# A Nanobody Interface on Perlucin-like Protein

The target is Perlucin-like protein from *Crassostrea virginica*.

Target sequence: MRTMKTYIAILVGILAIQIAESAQSCKKGWILYDKRCYIFSKSPVPFLDAMSACYDLGAQLLEIRDRFEEKWVDLQCRLRGYTYGVWLGFSDIQTEGQFVSLTDARSVRYANWMAGYPNNLNGAEHCAMYWWSHKGWNDSPCSQKINYACTKPIENNRTC

Starting nanobody, numbered sequentially along the chain: QVKLQESGGGLVQPGGSLRLSCASSVPFSYSILLGWYRQAPGKQRELVAGILGYFIIGYADSVKGRFTISRDDAKNTVFLQMNSLTTEDTAVYYCNAKDFLLRPREEYWGQGTQVTVSS

Here is the predicted structure of the unmutated complex.
């Protein structure tokens, strides 16, 4: 009776499709965290270079949204031996002291500024970064070379 | 739909100055990254200067202290003032705009303007 061999072949085919879709959640070189794909830079760069690099990858510069993501980002910085940490895609460019996402202009809901930071509120000289050895956010000169991460949502793969 | 048009290139002696202009067919927002890139023969295109909003400005190390980027929103124009030029600055210079808020994302390039620094 061919029915059992047919069912096994169909089930194996369905499983292979599901495995391929899972393997395609993030492209090669990107790592998965909480339904997003991340790529961490190999070299530190100035802030605008980081913004441009993430844009060119179809992604956004990292915006830490909660304490759990921050702990995960901290681990990534430590594992890679970053000197300082990573740039953050937040700025008070439009209104001094009011940091917003540079990707969607929404207000920052989670922040972990180091005590006394941001400390130079008239803006264009300083950009937000996560400083892993100090476990907090700092405003550093935008011309400083600091590593970065790009992130984007996972692709929604559908079987057709 | 956005058009960018460079002007101000040309031939100049070492130590000279040029001012490049990039006019936009539409007003610039503060969420747009405006950039000057250059490409010398046989080399990859490189970012020379960028401005996001009015205050976030960046320069390539090779041009710091010599080049200044600025924008004039009344004229819908971004400028690159190039001083103390050397033969290593010879390249085609391109204006670029990246709009971080536009969906779908779009990037705009000008046609380029030649800068030649020679004796």
């Amino acid at each position: 009776m061919r029915t059992m061999k047919t069912y096994i072949a169909i089930l194996v085919g369905i499983l292979a499709i599901q495995i391929a879709e899972s393997a395609q959640s993030c492209k090669k070189g990107w790592i998965l965290y909480d339904k997003r794909c991340y790529i961490f830079s190999k070299s530190p760069v100035p802030f605008l270079d980081a913004m441009s690099a993430c844009y060119d990858l179809g992604a956004q510069l990292l915006e830490i949204r909660d304490r759990f993501e921050e702990k995960w980002v901290d681990l990534q910085c430590r594992l890679r031996g970053y000197t300082y940490g990573v740039w953050l895609g937040f700025s008070d460019i439009q209104t001094e002291g009011q940091f917003v996402s540079l990707t969607d202009a929404r207000s920052v809901r989670y922040a972990n500024w180091m005590a006394g930071y941001p400390n130079n509120l008239n803006g264009a000289e300083h950009c937000a970064m996560y400083w892993w050895s100090h476990k907090g956010w700092n405003d550093s000169p935008c011309s400083q070379k600091i590593n970065y991460a790009c992130t984007k949502p996972i692709e929604n793969n559908r079987t057709c | 739909q956005v058009k960018l048009q460079e002007s101000g290139g040309g031939l100049v002696q070492p130590g000279g100055s040029l001012r490049l202009s990039c006019a936009s067919s539409v007003p610039f927002s503060y969420s747009i990254l405006l950039g000057w890139y250059r490409q010398a023969p046989g080399k990859q295109r490189e970012l020379v200067a960028g401005i996001l909003g009015y205050f976030i400005i960046g320069y390539a190390d090779s041009v710091k202290g010599r080049f200044t980027i600025s924008r004039d929103d009344a004229k819908n124009t971004v400028f690159l003032q190039m001083n103390s030029l050397t033969t290593e600055d010879t390249a085609v210079y391109y204006c670029n705009a990246k709009d971080f808020l536009l969906r779908p994302r779009e990037e705009y390039w000008g046609q380029g303007t030649q800068v030649t620094v020679s004796s």

Every structure described here, and every stated effect on binding, comes from computational prediction rather than from a laboratory test.

## CDR2 Facing Leu48 and Ile93

Trial 1. Carrying F55V/I56F, the binder is predicted to bind far worse than the current lead, which is the starting design. Both residues sit in CDR2. Ile56 is buried against the target's Phe47, Leu48, Ile93, Cys127 and Cys142, while Phe55 only grazes the target's Ile93, Ala124 and Glu125. The model finds no reliable placement for the variant, so there are no new contacts to compare. The larger ring at 56 may fit poorly among so many neighbours, though the two changes are not separated. The lead stays.

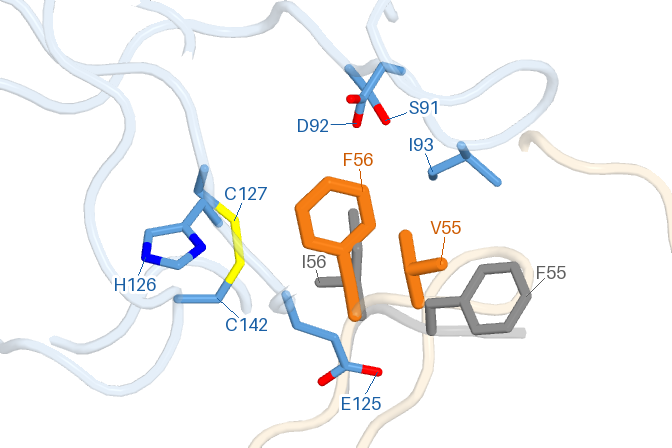
Close-up of F55V/I56F, with the old side chains in gray, the new ones in orange and the target's residues, including Ile93, Cys127 and Cys142, in blue. Only one of the repeated predictions is pictured each time, with dashes for its possible hydrogen bonds; the description keeps to bonds found in a majority of the models.

Trial 2. Entry for L52I/Y54I/I56F: relative to the current lead, predicted binding deteriorates greatly. In CDR2, Leu52 packs against the target's Leu48 and Leu102, Ile56 fills the site just described, and Tyr54 has no steady partner on the target. Again the variant's pose is too uncertain to read. Phe56 is common to both trials, which is consistent with a size problem there but does not prove one. The starting design remains in front.

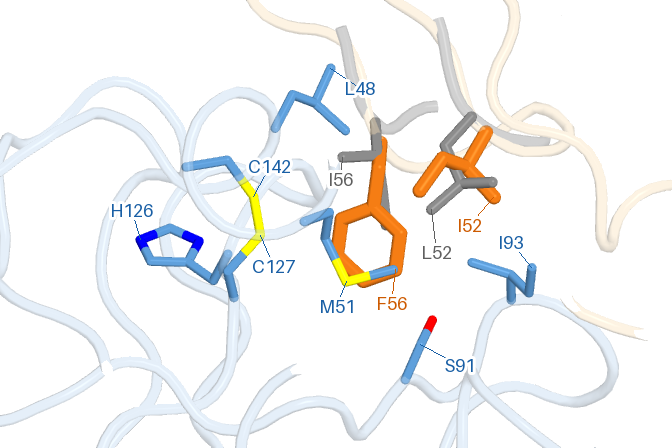
Close-up of L52I and I56F beside the target's Leu48, Met51, Ile93 and Cys142.

Trial 3. Engineered into the current lead, the I51G/L52R pair is predicted to loosen binding to the target severely. Ile51 makes only slight contact with the target's Leu48, whereas Leu52 lies against the target's Leu48 and Leu102. The model cannot place this variant with confidence either. A plausible reason is that Arg52 brings a positive charge to a greasy patch, but the loss of the Ile51 side chain could also contribute. The lead is unchanged.

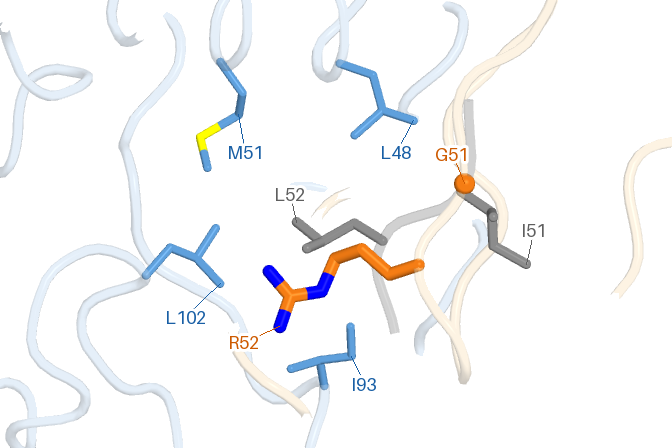
Close-up of I51G and L52R, laid onto the earlier design's pose, near the target's Leu48, Met51, Ile93 and Leu102.

## CDR2 and CDR3 around Met51 and Tyr55

Trial 4. L52A/F55Y/F100Q in the binder, when compared with the current lead, produces much looser predicted binding. Leu52 and Phe55 have the CDR2 roles already described; Phe100, in CDR3, packs against the target's Met51 and Tyr55. No dependable arrangement emerges for the variant. Ala52 is smaller and Gln100 is polar, so lost hydrophobic contact is a reasonable inference, with the shares of the three changes unknown. The starting design is kept.

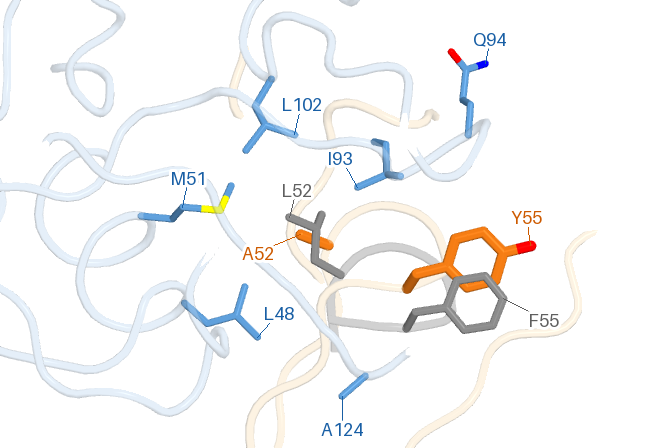
Close-up of L52A and F55Y near the target's Leu48, Met51, Ile93 and Leu102.

Trial 5. With I56L/F100P/R105S in place, the binder is predicted to underperform the current lead by a wide margin. Ile56 and Phe100 pack as before. Arg105, in CDR3, packs against the target's Tyr55, and its side chain hydrogen-bonds to the backbone of the target's Ala59. The variant has no trustworthy pose. Ser105 is too short to replace arginine's reach, and Pro100 lacks the aromatic ring; either could matter, and Leu56 cannot be judged from this set. The lead holds.

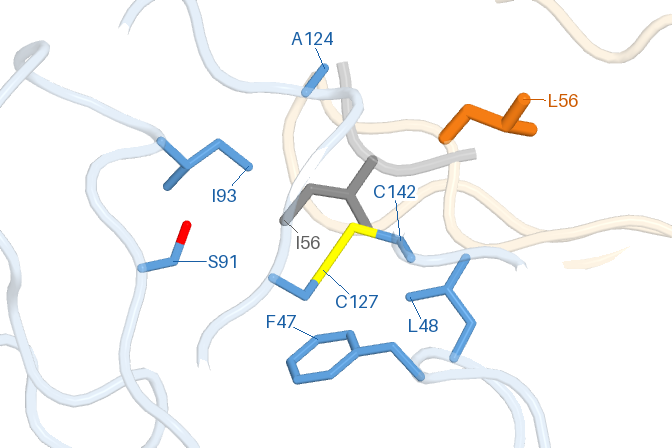
Close-up of I56L, laid onto the earlier design's pose, among the target's Phe47, Leu48, Ile93, Cys127 and Cys142.

## From CDR1 to the Tip of CDR3

Trial 6. With Y30F/F55N/L102R applied, binding to the target is presumably enhanced. In CDR1, Tyr30 packs on and hydrogen-bonds to the target's Gln94; Phe30 gives up that bond but packs on both Ile93 and Gln94. In CDR2, Asn55 now rests against the target's Glu125, where Phe55 had only grazed it. Position 102, in CDR3, has no steady target contact before or after. Leu52 also gains packing on the target's Ile93. The added hydrophobic contact may help, but the trial does not divide the credit. This variant becomes the current lead.

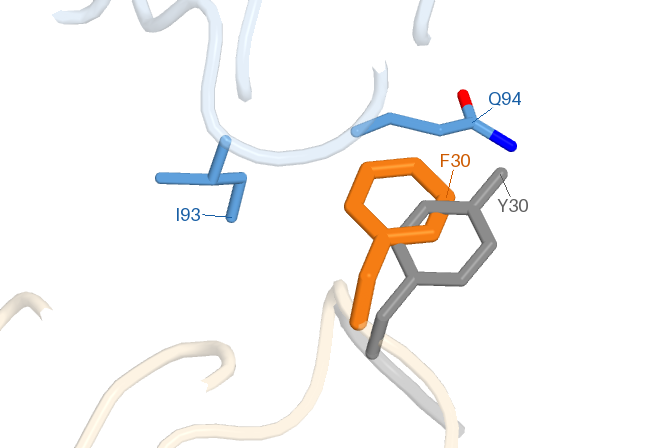
Close-up of Y30F beside the target's Ile93 and Gln94.

Trial 7. Carrying I51F/D99S/R105K, the binder is predicted to bind far worse than the current lead. Ile51 and Asp99 have only marginal contact, with the target's Leu48 and Tyr55 respectively. Arg105 packs on the target's Tyr55 and, in this lead, its side chain hydrogen-bonds to that residue's backbone. The variant's pose is unresolved. Lys105 keeps the positive charge, so charge alone may not be enough at this position, although the other two changes cloud the inference. The lead from trial 6 stands.

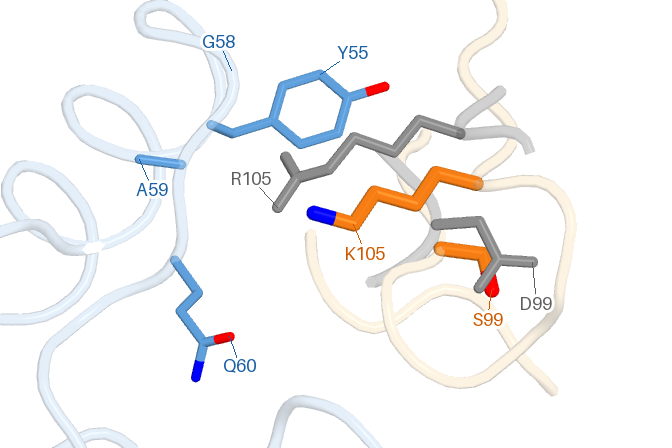
Close-up of D99S and R105K near the target's Tyr55 and Ala59.

Trial 8. Entry for F100L: relative to the current lead, predicted binding deteriorates. This is a single change, so the effect belongs to position 100 in CDR3. Phe100 packs against the target's Met51 and Tyr55, and Leu100 touches the same two residues. The list of contacts therefore does not explain the drop; losing an aromatic ring beside Tyr55 is a likely reason. Phe100 is retained.

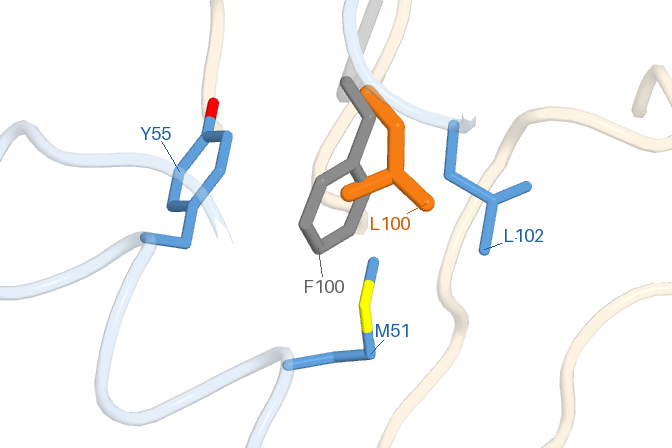
Close-up of F100L against the target's Met51, Tyr55 and Leu102.

## The Glycines of CDR2 and the Loop Ends

Trial 9. Engineered into the current lead, the G53M/G58Y pair is predicted to loosen binding to the target severely. Both glycines are in CDR2, and each makes only light contact: Gly53 with the target's Ile93, Gly58 with its Leu48. The model settles on no clear pose for the variant. Two bulky side chains replace two residues that have none, so crowding is the simplest inference, without showing which change costs more. The lead is not replaced.

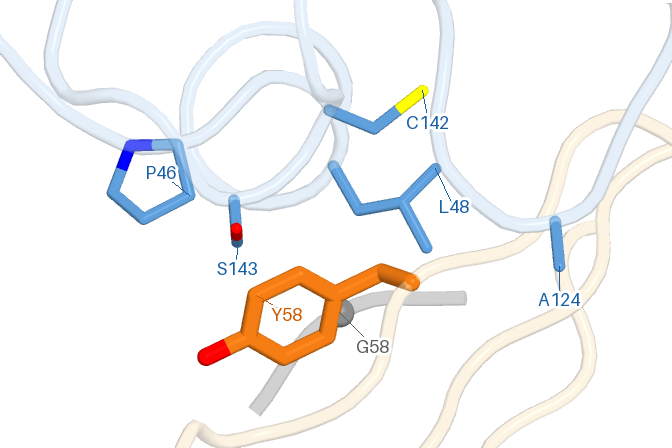
Close-up of G58Y near the target's Pro46, Leu48, Ala124 and Cys142.

Trial 10. F30S/L33W/L101Y in the binder, when compared with the current lead, produces much looser predicted binding. In CDR1, Phe30 packs on the target's Ile93 and Gln94, and Leu33 on its Leu48 and Ser52. In CDR3, Leu101 packs on the target's Thr103, Asp104 and Ala105. No firm placement is predicted after the changes. Ser30 is small and polar and could not supply Phe30's hydrophobic surface, but the larger Trp33 and Tyr101 are equally open to suspicion. The lead stays.

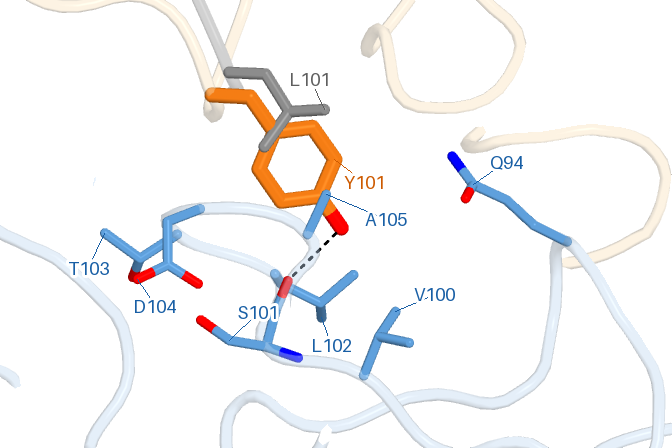
Close-up of L101Y near the target's Leu102, Thr103, Asp104 and Ala105.

## CDR2 between Met51 and Cys142

Trial 11. With L52F/I56L in place, the binder is predicted to outperform the current lead. Phe52 trades Leu52's contact with the target's Leu48 for one with Met51, while keeping Ile93 and Leu102. Leu56 holds the target's Leu48, Ile93, Cys127 and Cys142 and adds Phe47. The backbone of the binder's Asp99 also gains a hydrogen bond to the target's Tyr55. Both new side chains are hydrophobic and suit these neighbours, though their separate contributions are unknown. The pair is carried forward in the new lead.

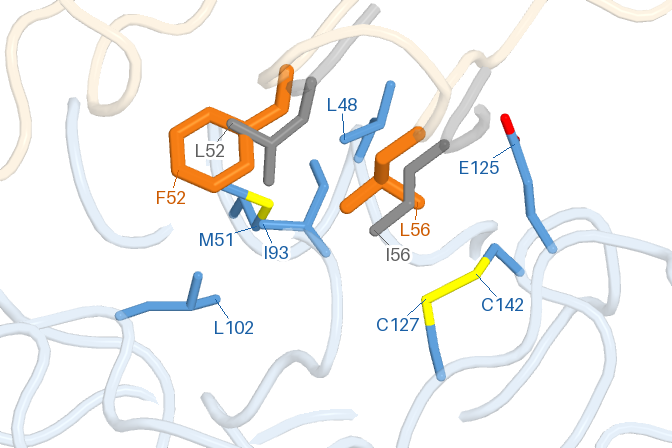
Close-up of L52F and I56L among the target's Leu48, Met51, Ile93, Leu102 and Cys142.

## The Acidic End of CDR3

Trial 12. With E107I applied, binding to the target is presumably enhanced. Glu107, in CDR3, packs on the target's Tyr55 but places its negative charge close to the target's Asp56. Ile107 packs on both residues. Nearby, the binder's Lys98 exchanges packing on the target's Ser52 for a hydrogen bond to it. Because this change stands alone, the gain can be assigned to it; relief of charge repulsion is the likely reason. Ile107 joins the current lead.

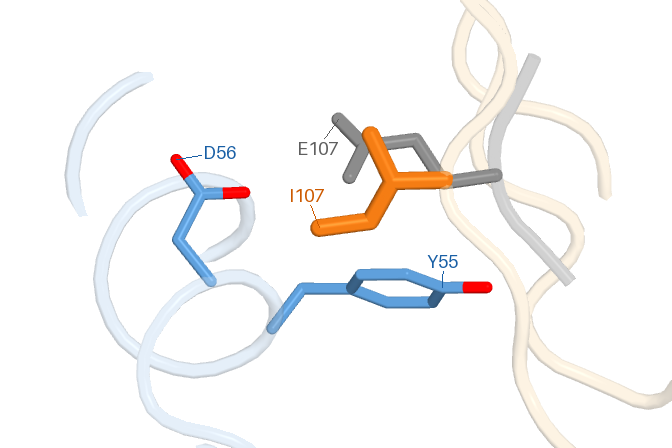
Close-up of E107I beside the target's Tyr55 and Asp56.

## CDR1, the Edges of CDR2 and Leu101

Trial 13. Carrying F30V/I51N/I57L, the binder is predicted to bind far worse than the current lead. Phe30 packs on the target's Ile93 and Gln94, while Ile51 and Ile57 in CDR2 make only light contact with its Leu48. The variant cannot be positioned reliably. Val30 is hydrophobic but smaller than phenylalanine, and Asn51 is polar; either might weaken the fit, and the trial cannot tell them apart. The lead is kept.

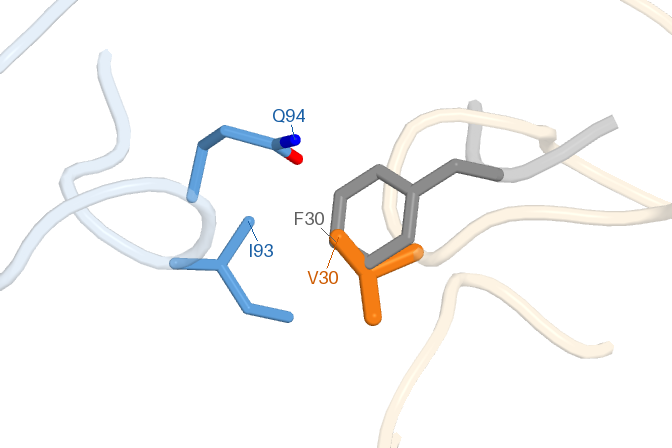
Close-up of F30V beside the target's Ile93 and Gln94.

Trial 14. Entry for G50E/I57L/D99E: relative to the current lead, predicted binding deteriorates greatly. Glu50, in CDR2, packs on the target's Leu48 but sits near the like charge of Asp49. Leu57 touches Leu48 as lightly as Ile57 did, and Glu99 preserves the backbone hydrogen bond to the target's Tyr55. Phe52 gains Leu48, yet Tyr37 loses its hydrogen bond to the target's Ser52 and Asp61 its salt bridge with Lys145. Repulsion at Glu50 is a reasonable suspect. The lead stays.

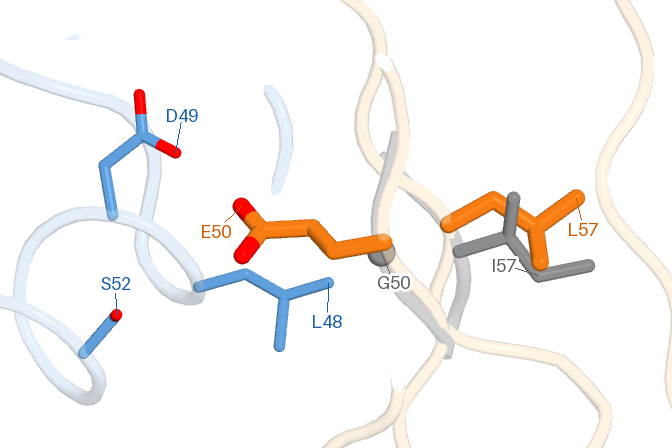
Close-up of G50E and I57L near the target's Leu48, Asp49 and Ser52.

Trial 15. Engineered into the current lead, the G53K/L101M pair is predicted to loosen binding to the target severely. Lys53, in CDR2, gains packing on the target's Ile93 and Gln94, where Gly53 had barely reached Ile93. In CDR3, Met101 keeps the target's Asp104 but loses Ala105. That small loss does not account for so large a drop, and the contacts offer no fuller explanation. The lead from trial 12 remains.

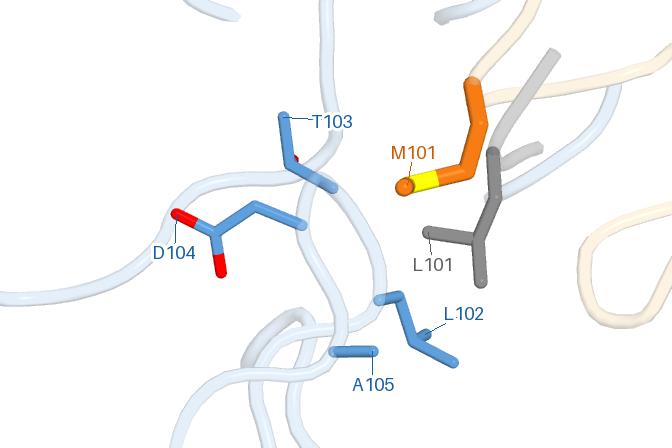
Close-up of L101M near the target's Thr103, Asp104 and Ala105.

## The Complete Interface

The overall best is the variant from trial 12, which carries Y30F/L52F/F55N/I56L/L102R/E107I and is predicted to bind far better than the starting design.

Final sequence: QVKLQESGGGLVQPGGSLRLSCASSVPFSFSILLGWYRQAPGKQRELVAGIFGYNLIGYADSVKGRFTISRDDAKNTVFLQMNSLTTEDTAVYYCNAKDFLRRPREIYWGQGTQVTVSS

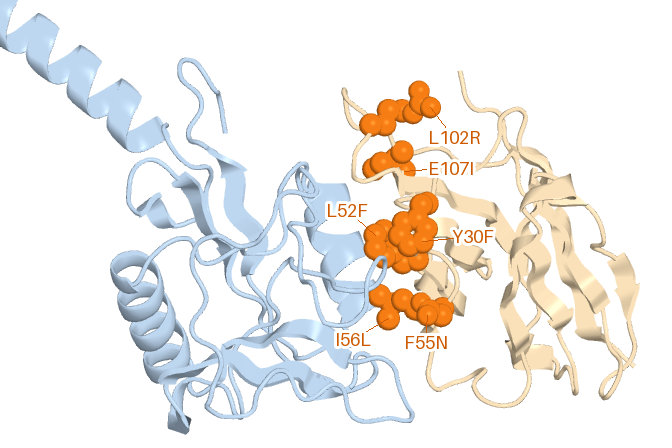
The whole final complex, with the target in pale blue, the binder in pale orange and the side chains that differ from the start as orange spheres.

## What This Target Wants from a Binder

The predictions favor a hydrophobic core in CDR2. Position 56 suits leucine or isoleucine, and both trials with phenylalanine there fare badly, though always in company. Position 52 does well as phenylalanine alongside Leu56; isoleucine, arginine and alanine appear only in losing sets. Asn55 is acceptable beside the target's Glu125.

In CDR1, Phe30 is favored against Ile93 and Gln94. In CDR3, Phe100 has the clearest support, since leucine alone weakens predicted binding. Arg105 is best left in place, as is Leu101, although neither was tested singly. Position 107 favors a hydrophobic side chain over an acidic one near the target's Asp56, and this too rests on a single change.

The polar contacts around this core also deserve protection: Lys98 with the target's Ser52 and Asp56, Tyr37 with Ser52, and Asp61 with Lys145.

What to avoid is added negative charge near the target's Asp49 and Asp56, and, more tentatively, side chains on the CDR2 glycines at 50, 53 and 58. Light contact does not mean freedom to change: every set that alters Ile51 or Ile57 is predicted to do much worse, even if the cause within each set remains open.